# Shaping a nanobody against a helical face of GreA

A lysine stands among glutamates on a helical face of GreA, a positive charge in largely acidic surroundings. The target is this bacterial transcription elongation factor, here from the Patescibacteria group, and the binder is a nanobody.

Target sequence: MSNNDTNKIELTKEGLEELQTELTQLKEQKLVAVIKRVAKAREYGDLSENAEYHSAKEEQEFIETRIEEIELIISRSVVVQNTRSKSNIGIGTTVIVSKKGSKEKKELKVVGEFEADPVLGKISVGSPLGEALVGKKKGDKAVFQAPAGEIEYTIVEIK

Starting nanobody: QVKLEESGGGLVQAGGSLRLSCAASGSTFSLYRMGWFRQAPGKEREFVADISRSGSFTYYADSVKGRFTIYRDNYKNTVYLQMNSLKPEDTAVYYCNANDGLRQEEYWGQGTQVTVSS

Backbone model:
């Protein structure tokens, strides 16, 4: 029985550190502040008609939910080290790609599911593009489906 | 829709203990934050304790910290309030509350009387 492969969340070292920082800020600053805000709102009488009380409770729910989510992610996390293998792509790998028919190059980093940020070029291993990149080598083509149709990248460099 | 039924109230001597229960039906209990409020005669309803959906976060009014403990059993759809070191000023009708702050849903039980004699 192998629980590690089915229940583990792969993170880069940087991803884990970012979550730990967010968790600390949520627990030590934001939760403390919202609890005081809720307690103060209770001082104004009828709670069912108190817009500040309801607003504060909504924020409390967001903060608590995010804390629980981060704690779960961290509890199941394994840090995947970028081995700096230039022969194939995996989690933690930074690659340079070019789109078919274009000379423009893009830098992408393959990351775990909970670290993805397409604006910053962080591509989830579970996404169509991430799945197409994993296991590829310099010179290979990665073909995947996007909303606008099939897209093809050539892997120019593995950093 | 959530229906809440409190039980476990009664008459107890000062220094004694009671455990209140609130059983929920009608919706998925684990979707709601649960709490206890109380109302003494001639006074406004006041907060006593609440507990997050998972049970990971508990909060108490200053007047009951260290004496009261809230906990929940999501398998039994029940929230509890263990009340120790009871004082005459704890005399009130105790109401169970279920709420979801994100959807602004709130449900109340009918209340259970707790009377603490000196």
């Amino acid at each position: 029985m192998s629980n590690n492969d089915t229940n583990k969340i792969e993170l880069t070292k940087e991803g884990l550190e970012e979550l730990q920082t967010e968790l600390t800020q949520l627990k030590e600053q934001k939760l403390v502040a919202v609890i005081k805000r809720v307690a103060k709102a209770r001082e104004y009488g009828d709670l069912s008609e108190n817009a500040e009380y309801h607003s504060a409770k909504e924020e409390q729910e967001f903060i608590e939910t995010r804390i629980e989510e981060i704690e779960l992610i961290i509890s199941r996390s394994v840090v995947v080290q970028n081995t700096r293998s230039k022969s194939n792509i995996g989690i933690g790998t930074t690659v340079i790609v070019s789109k078919k028919g274009s000379k423009e190059k893009k830098e992408l980093k393959v990351v775990g599911e909970f670290e993805a940020d397409p604006v910053l070029g962080k591509i989830s291993v579970g996404s169509p593009l991430g799945e197409a990149l994993v296991g590829k080598k310099k010179g290979d083509k990665a073909v995947f489906q996007a909303p606008a149709g099939e897209i093809e990248y050539t892997i120019v460099e593995i950093k | 829709q959530v229906k809440l039924e409190e039980s476990g109230g009664g008459l107890v001597q000062a220094g004694g203990s009671l455990r209140l229960s609130c059983a929920a039906s009608g919706s998925t209990f684990s979707l709601y934050r649960m709490g206890w409020f109380r109302q003494a005669p001639g006074k406004e309803r006041e907060f006593v304790a609440d507990i997050s959906r998972s049970g990971s976060f508990t909060y108490y009014a200053d007047s009951v910290k260290g004496r009261f403990t809230i906990y929940r059993d999501n398998y039994k759809n029940t929230v509890y309030l263990q009340m120790n070191s009871l004082k005459p000023e704890d005399t009130a009708v105790y109401y169970c509350n279920a709420n979801d702050g994100l959807r602004q849903e709130e449900y109340w039980g009918q209340g259970t009387q707790v009377t603490v004699s000196s």

Every structure and every effect on binding described here comes from computation, not measurement. Residues are numbered sequentially along each chain, with no antibody numbering scheme.

The lysine is target K57, and it initially pairs with binder D50 in CDR2. From the same loop, binder F57 lies against target L31, E64, I67 and E68. In CDR1, binder R33 forms salt bridges with target E61 and E64. Each mutant is built on the running best and compared with it.

## Q104N

Swapping binder Q104 for asparagine is favored by the calculation. In CDR3, the glutamine only grazes target E58, whereas the asparagine rests against target H54 and hydrogen-bonds to it. The shorter side chain seems to place its amide more usefully. This mutant becomes the running best.

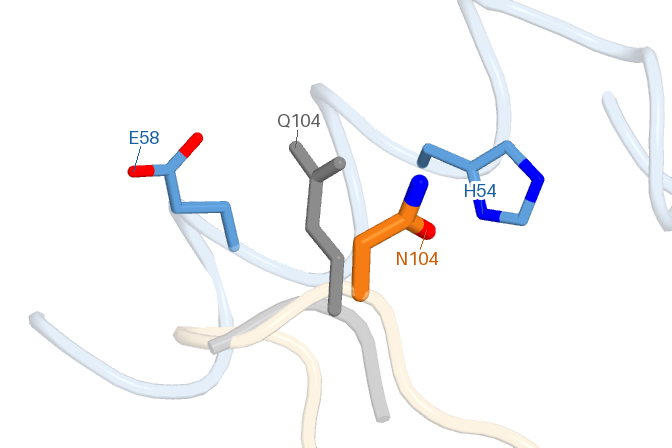
Q104N near target H54 and E58, with the old side chain in gray, the new one in orange and target residues in blue. Here and below, any dashes link polar atoms that lie close in one sampled model; some don't hold up in repeat predictions, and the text doesn't count them.

## S54N

With S54N in CDR2, the modelled interface deteriorates. Serine and asparagine both hydrogen-bond to target E68, so the larger group adds no partner. Binder L102 also loses touch with target E61, but these contacts do not clearly explain the decline. Serine stays.

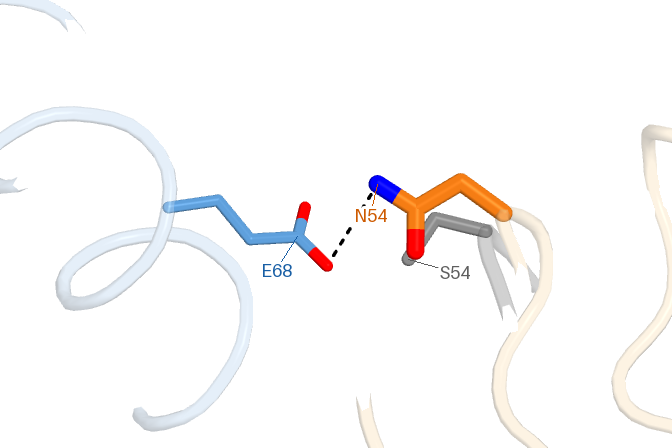
S54N beside target E68.

## S56R

The CDR2 swap S56R is predicted to be harmless, though no better. Serine hardly reaches target E68, while arginine lies along it and forms a salt bridge with target E71. Binder L102 again leaves target E61. An exposed ion pair may gain little over the hydration it replaces, and the swap is not kept.

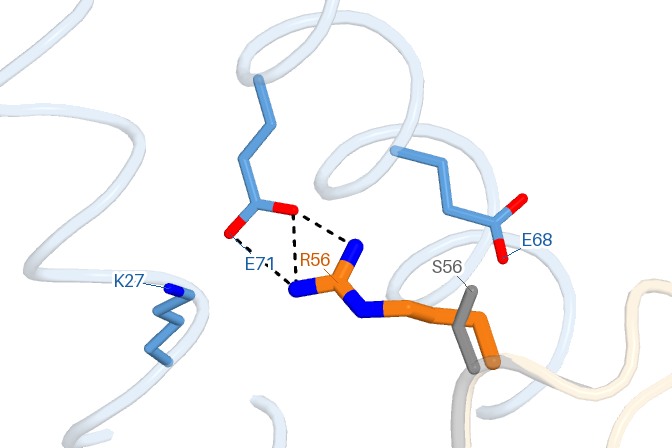
S56R with target K27, E68 and E71.

## R33Y and F57Y

Together, R33Y and F57Y are strongly disfavored by the calculation. Before the swaps, binder R33 pairs with target E64, and binder F57 covers target L31, I67 and the neighboring glutamates. Afterward, the nanobody cannot be placed reliably. Removing a charge or adding a hydroxyl near nonpolar surface could each be costly, and this mutant cannot separate the two. Both are dropped.

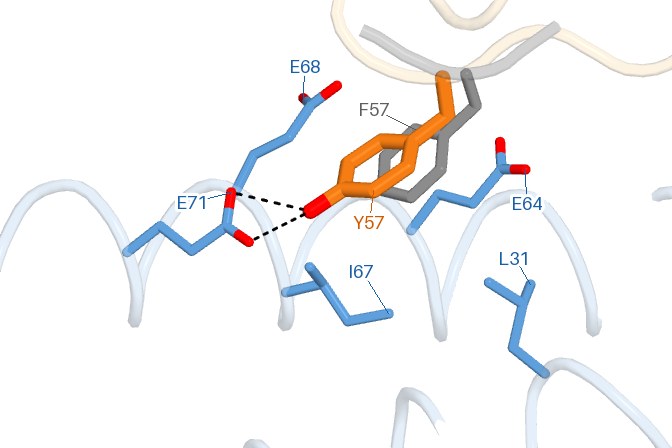
The F57Y swap with target L31, E64, I67, E68 and E71.

## D50E

Lengthening binder D50 to glutamate is predicted to stabilize the complex. In the running best, the aspartate already bridges target R42 and K57, and glutamate keeps the same partners. Its extra methylene may allow better geometry. Elsewhere, binder R33 settles against target E61, while binder D100 comes near that same glutamate, a potentially repulsive approach. E50 is carried forward.

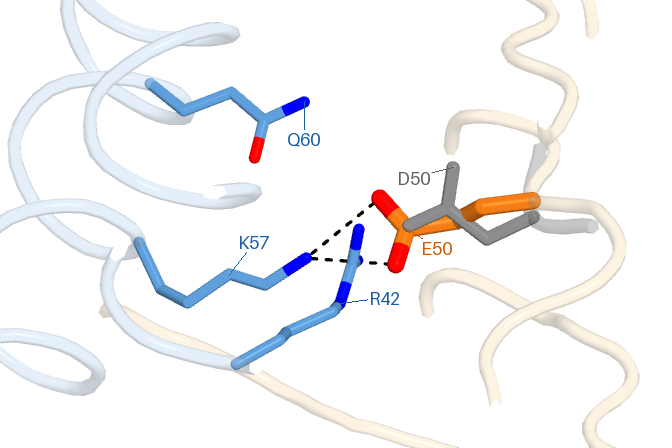
D50E among target R42, K57 and Q60.

## R53Y

R53Y, in CDR2, is predicted to be very harmful. Binder R53, which began with a hydrogen bond to target T65, by now forms a salt bridge with target E61. The tyrosine mutant yields no trustworthy arrangement of the complex. A neutral ring is probably a poor substitute for a flexible cation on this acidic stretch, and arginine stays.

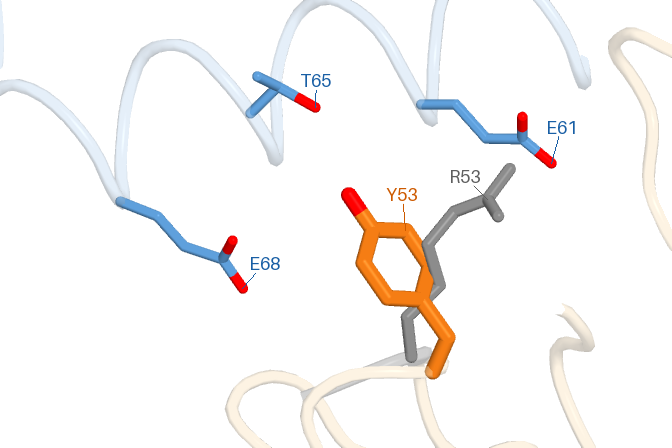
R53Y with target E61, T65 and E68.

## E50W

The calculation heavily disfavors E50W. Glutamate at this binder position links target R42 and K57, and with tryptophan the binding mode becomes uncertain. The bulky indole cannot form those salt bridges and may also crowd the space. The running best retains E50.

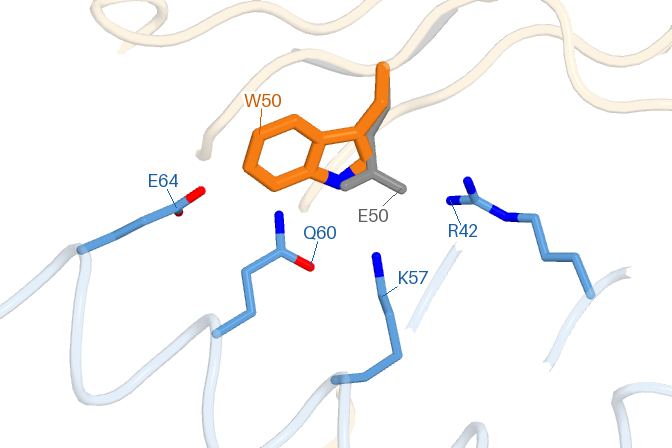
E50W, laid onto the earlier design's pose, with target R42, K57, Q60 and E64.

## N99E and G101P

The modelled interface improves when N99E and G101P enter CDR3 together. Binder N99 only brushes target K57, but E99 forms a salt bridge with it and also leans on and hydrogen-bonds to target Y53. Binder G101 offers a backbone hydrogen bond to target E61, which P101 trades for contact with target K57. Binder R33 eases off target E61, and binder D100 no longer sits close to that like charge.

Better charge pairing and a stiffer loop are both plausible causes, so neither swap earns the credit alone. Both join the running best.

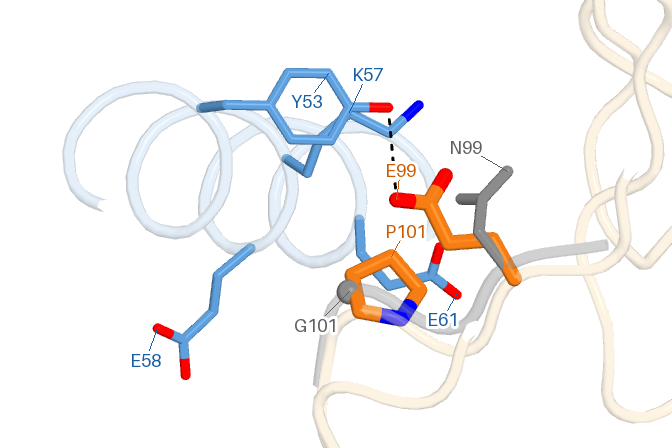
N99E and G101P with target Y53, K57, E58 and E61.

## F57L

F57L is predicted to destabilize the complex severely. The binder's phenylalanine spans target L31, E64, I67 and E68, whereas leucine holds on to E64 alone. Being hydrophobic is apparently not enough: the patch seems to need the reach and flat face of a ring. Phenylalanine stays.

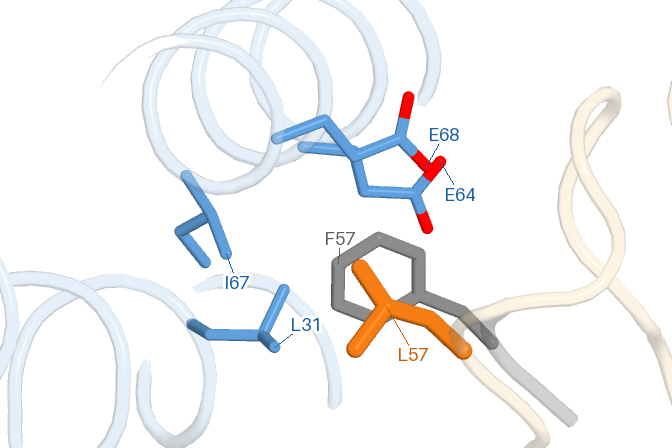
F57L facing target L31, E64, I67 and E68.

## F57W

Tryptophan in place of binder F57 is disfavored by the calculation. It preserves the contacts with target L31, E64 and I67, and meets target E68 through a hydrogen bond instead of packing. The contacts alone do not account for the loss, though the larger ring may fit less comfortably. The swap is set aside.

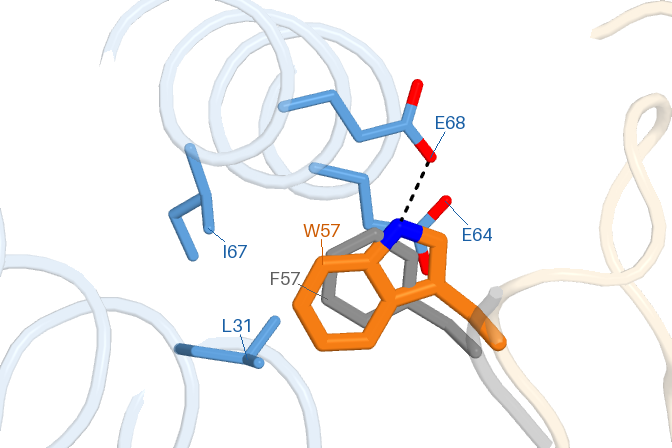
F57W facing target L31, E64, I67 and E68.

## R53F

Under R53F, the modelled interface deteriorates. Phenylalanine touches target E61 but cannot replace the binder arginine's salt bridge to it. Both aromatic swaps here remove the positive charge, which suggests that the charge matters, although it leaves unexplained why tyrosine fares worse. Arginine is retained.

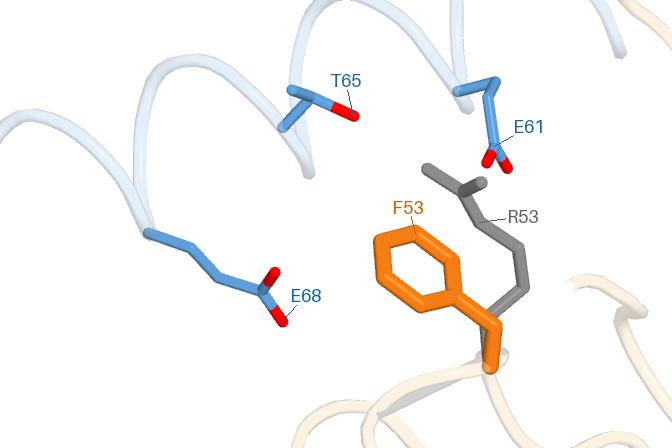
R53F with target E61, T65 and E68.

## R33K

The calculation is indifferent to R33K. Lysine keeps the binder's salt bridges to target E61 and E64 and avoids arginine's proximity to the positive target K57. Meanwhile, binder E50 gains a hydrogen bond to target Q60 but approaches the negative target E64. These changes may cancel out. Either cation appears to serve, and the running best keeps arginine.

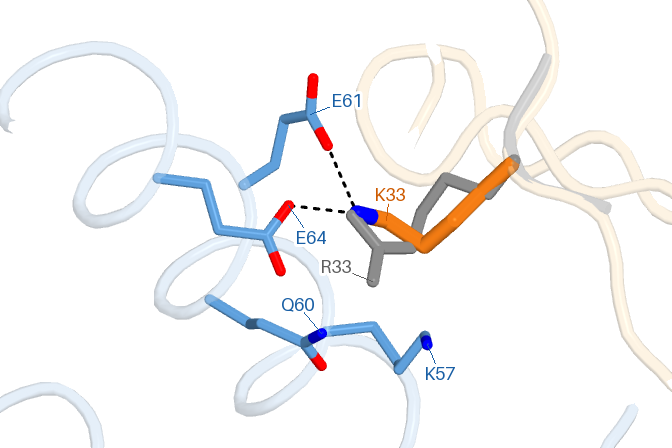
R33K among target K57, Q60, E61 and E64.

## F57L and L102A

Combining F57L with L102A is predicted to do great harm. Binder L57 touches target E64 and I67 but misses L31 and E68, which phenylalanine reaches. In CDR3, binder L102 lies across target E58, E61 and F62, while alanine finds no lasting partner. Since F57L alone already carries a large penalty, this mutant says little about L102A. Neither swap is kept.

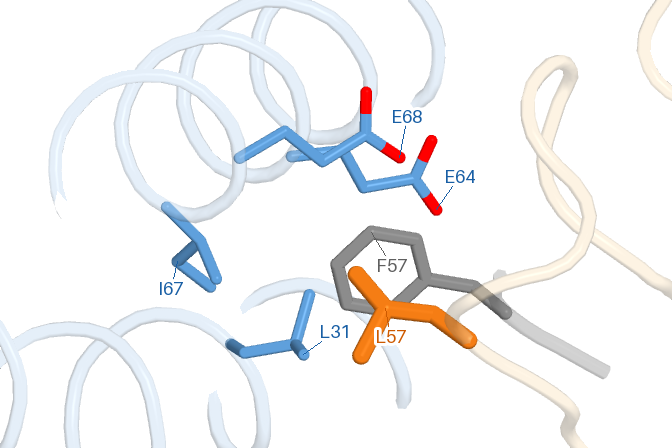
The F57L swap of this pair with target L31, E64, I67 and E68.

## S56G and E99I

The pair S56G and E99I is predicted to destabilize the complex. Binder position 56 only skims target E68 as either serine or glycine. Binder I99 still touches target Y53 but gives up glutamate's hydrogen bond to it and the salt bridge with target K57. Contact with target E61 passes from binder L102 to P101. The lost polar bonds are the likelier cause, though glycine could also loosen CDR2. The running best is unchanged.

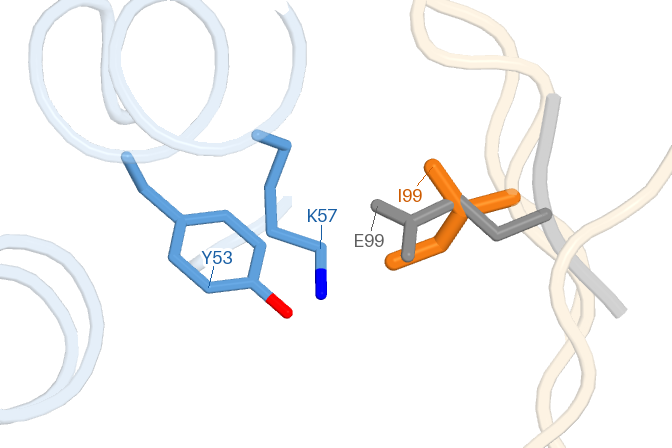
The E99I swap with target Y53 and K57.

## L102V

Shortening binder L102 to valine is predicted to be harmless. Leucine contacts target E58, E61 and F62, and valine makes no persistent contact at all. That packing evidently contributes little in the model, a reminder that a visible contact need not be an important one. With nothing gained, leucine stays.

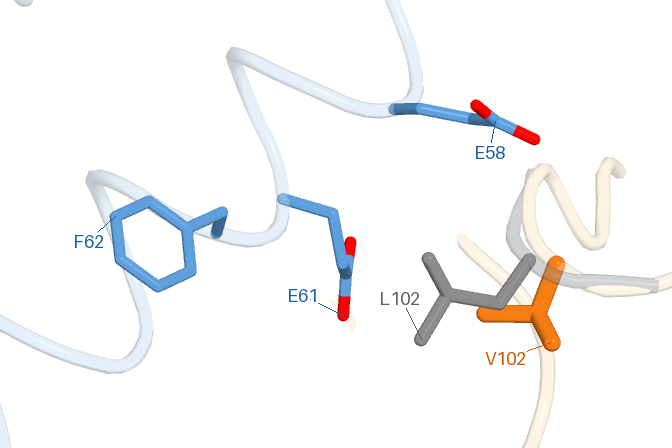
L102V with target E58, E61 and F62.

## The final design

The best design overall carries D50E, N99E, G101P and Q104N. The calculation favors it strongly over the start and models its interface with confidence.

Final nanobody: QVKLEESGGGLVQAGGSLRLSCAASGSTFSLYRMGWFRQAPGKEREFVAEISRSGSFTYYADSVKGRFTIYRDNYKNTVYLQMNSLKPEDTAVYYCNAEDPLRNEEYWGQGTQVTVSS

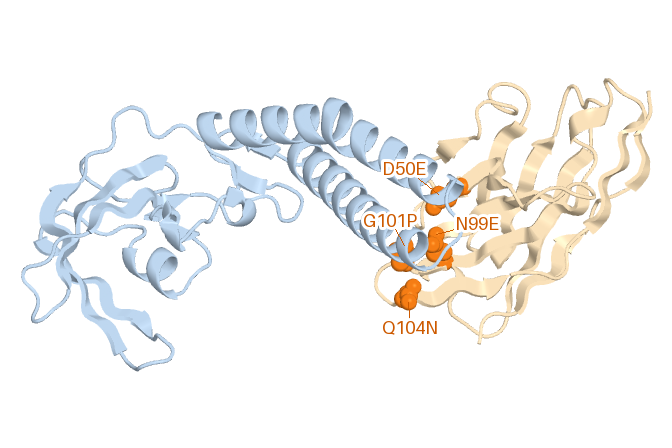
The whole final complex, with the target in pale blue, the binder in pale orange and side chains that differ from the start as orange spheres.

## What this target wants

The predictions favor matching charges locally. Target R42 and K57 suit an acid at binder position 50, with glutamate ahead of aspartate. Binder E99 also engages target K57 and Y53, and is favored in combination with P101. Target E61 and E64 suit cations: arginine at binder 53, and arginine or lysine at binder 33.

On the patch around target L31 and I67, phenylalanine is the best residue tried at binder 57. Serine is preferred to asparagine at binder 54, and asparagine to glutamine at binder 104, although the latter's bond to target H54 is not among the final contacts. Binder F47 against target R42, and binder Y59 against target I35 and E64, persist but remain untested. Binder positions 56 and 102 tolerate arginine and valine, respectively.

The predictions argue against replacing the binder's charged E50 or R53 with aromatic rings, and against either shrinking or enlarging its F57.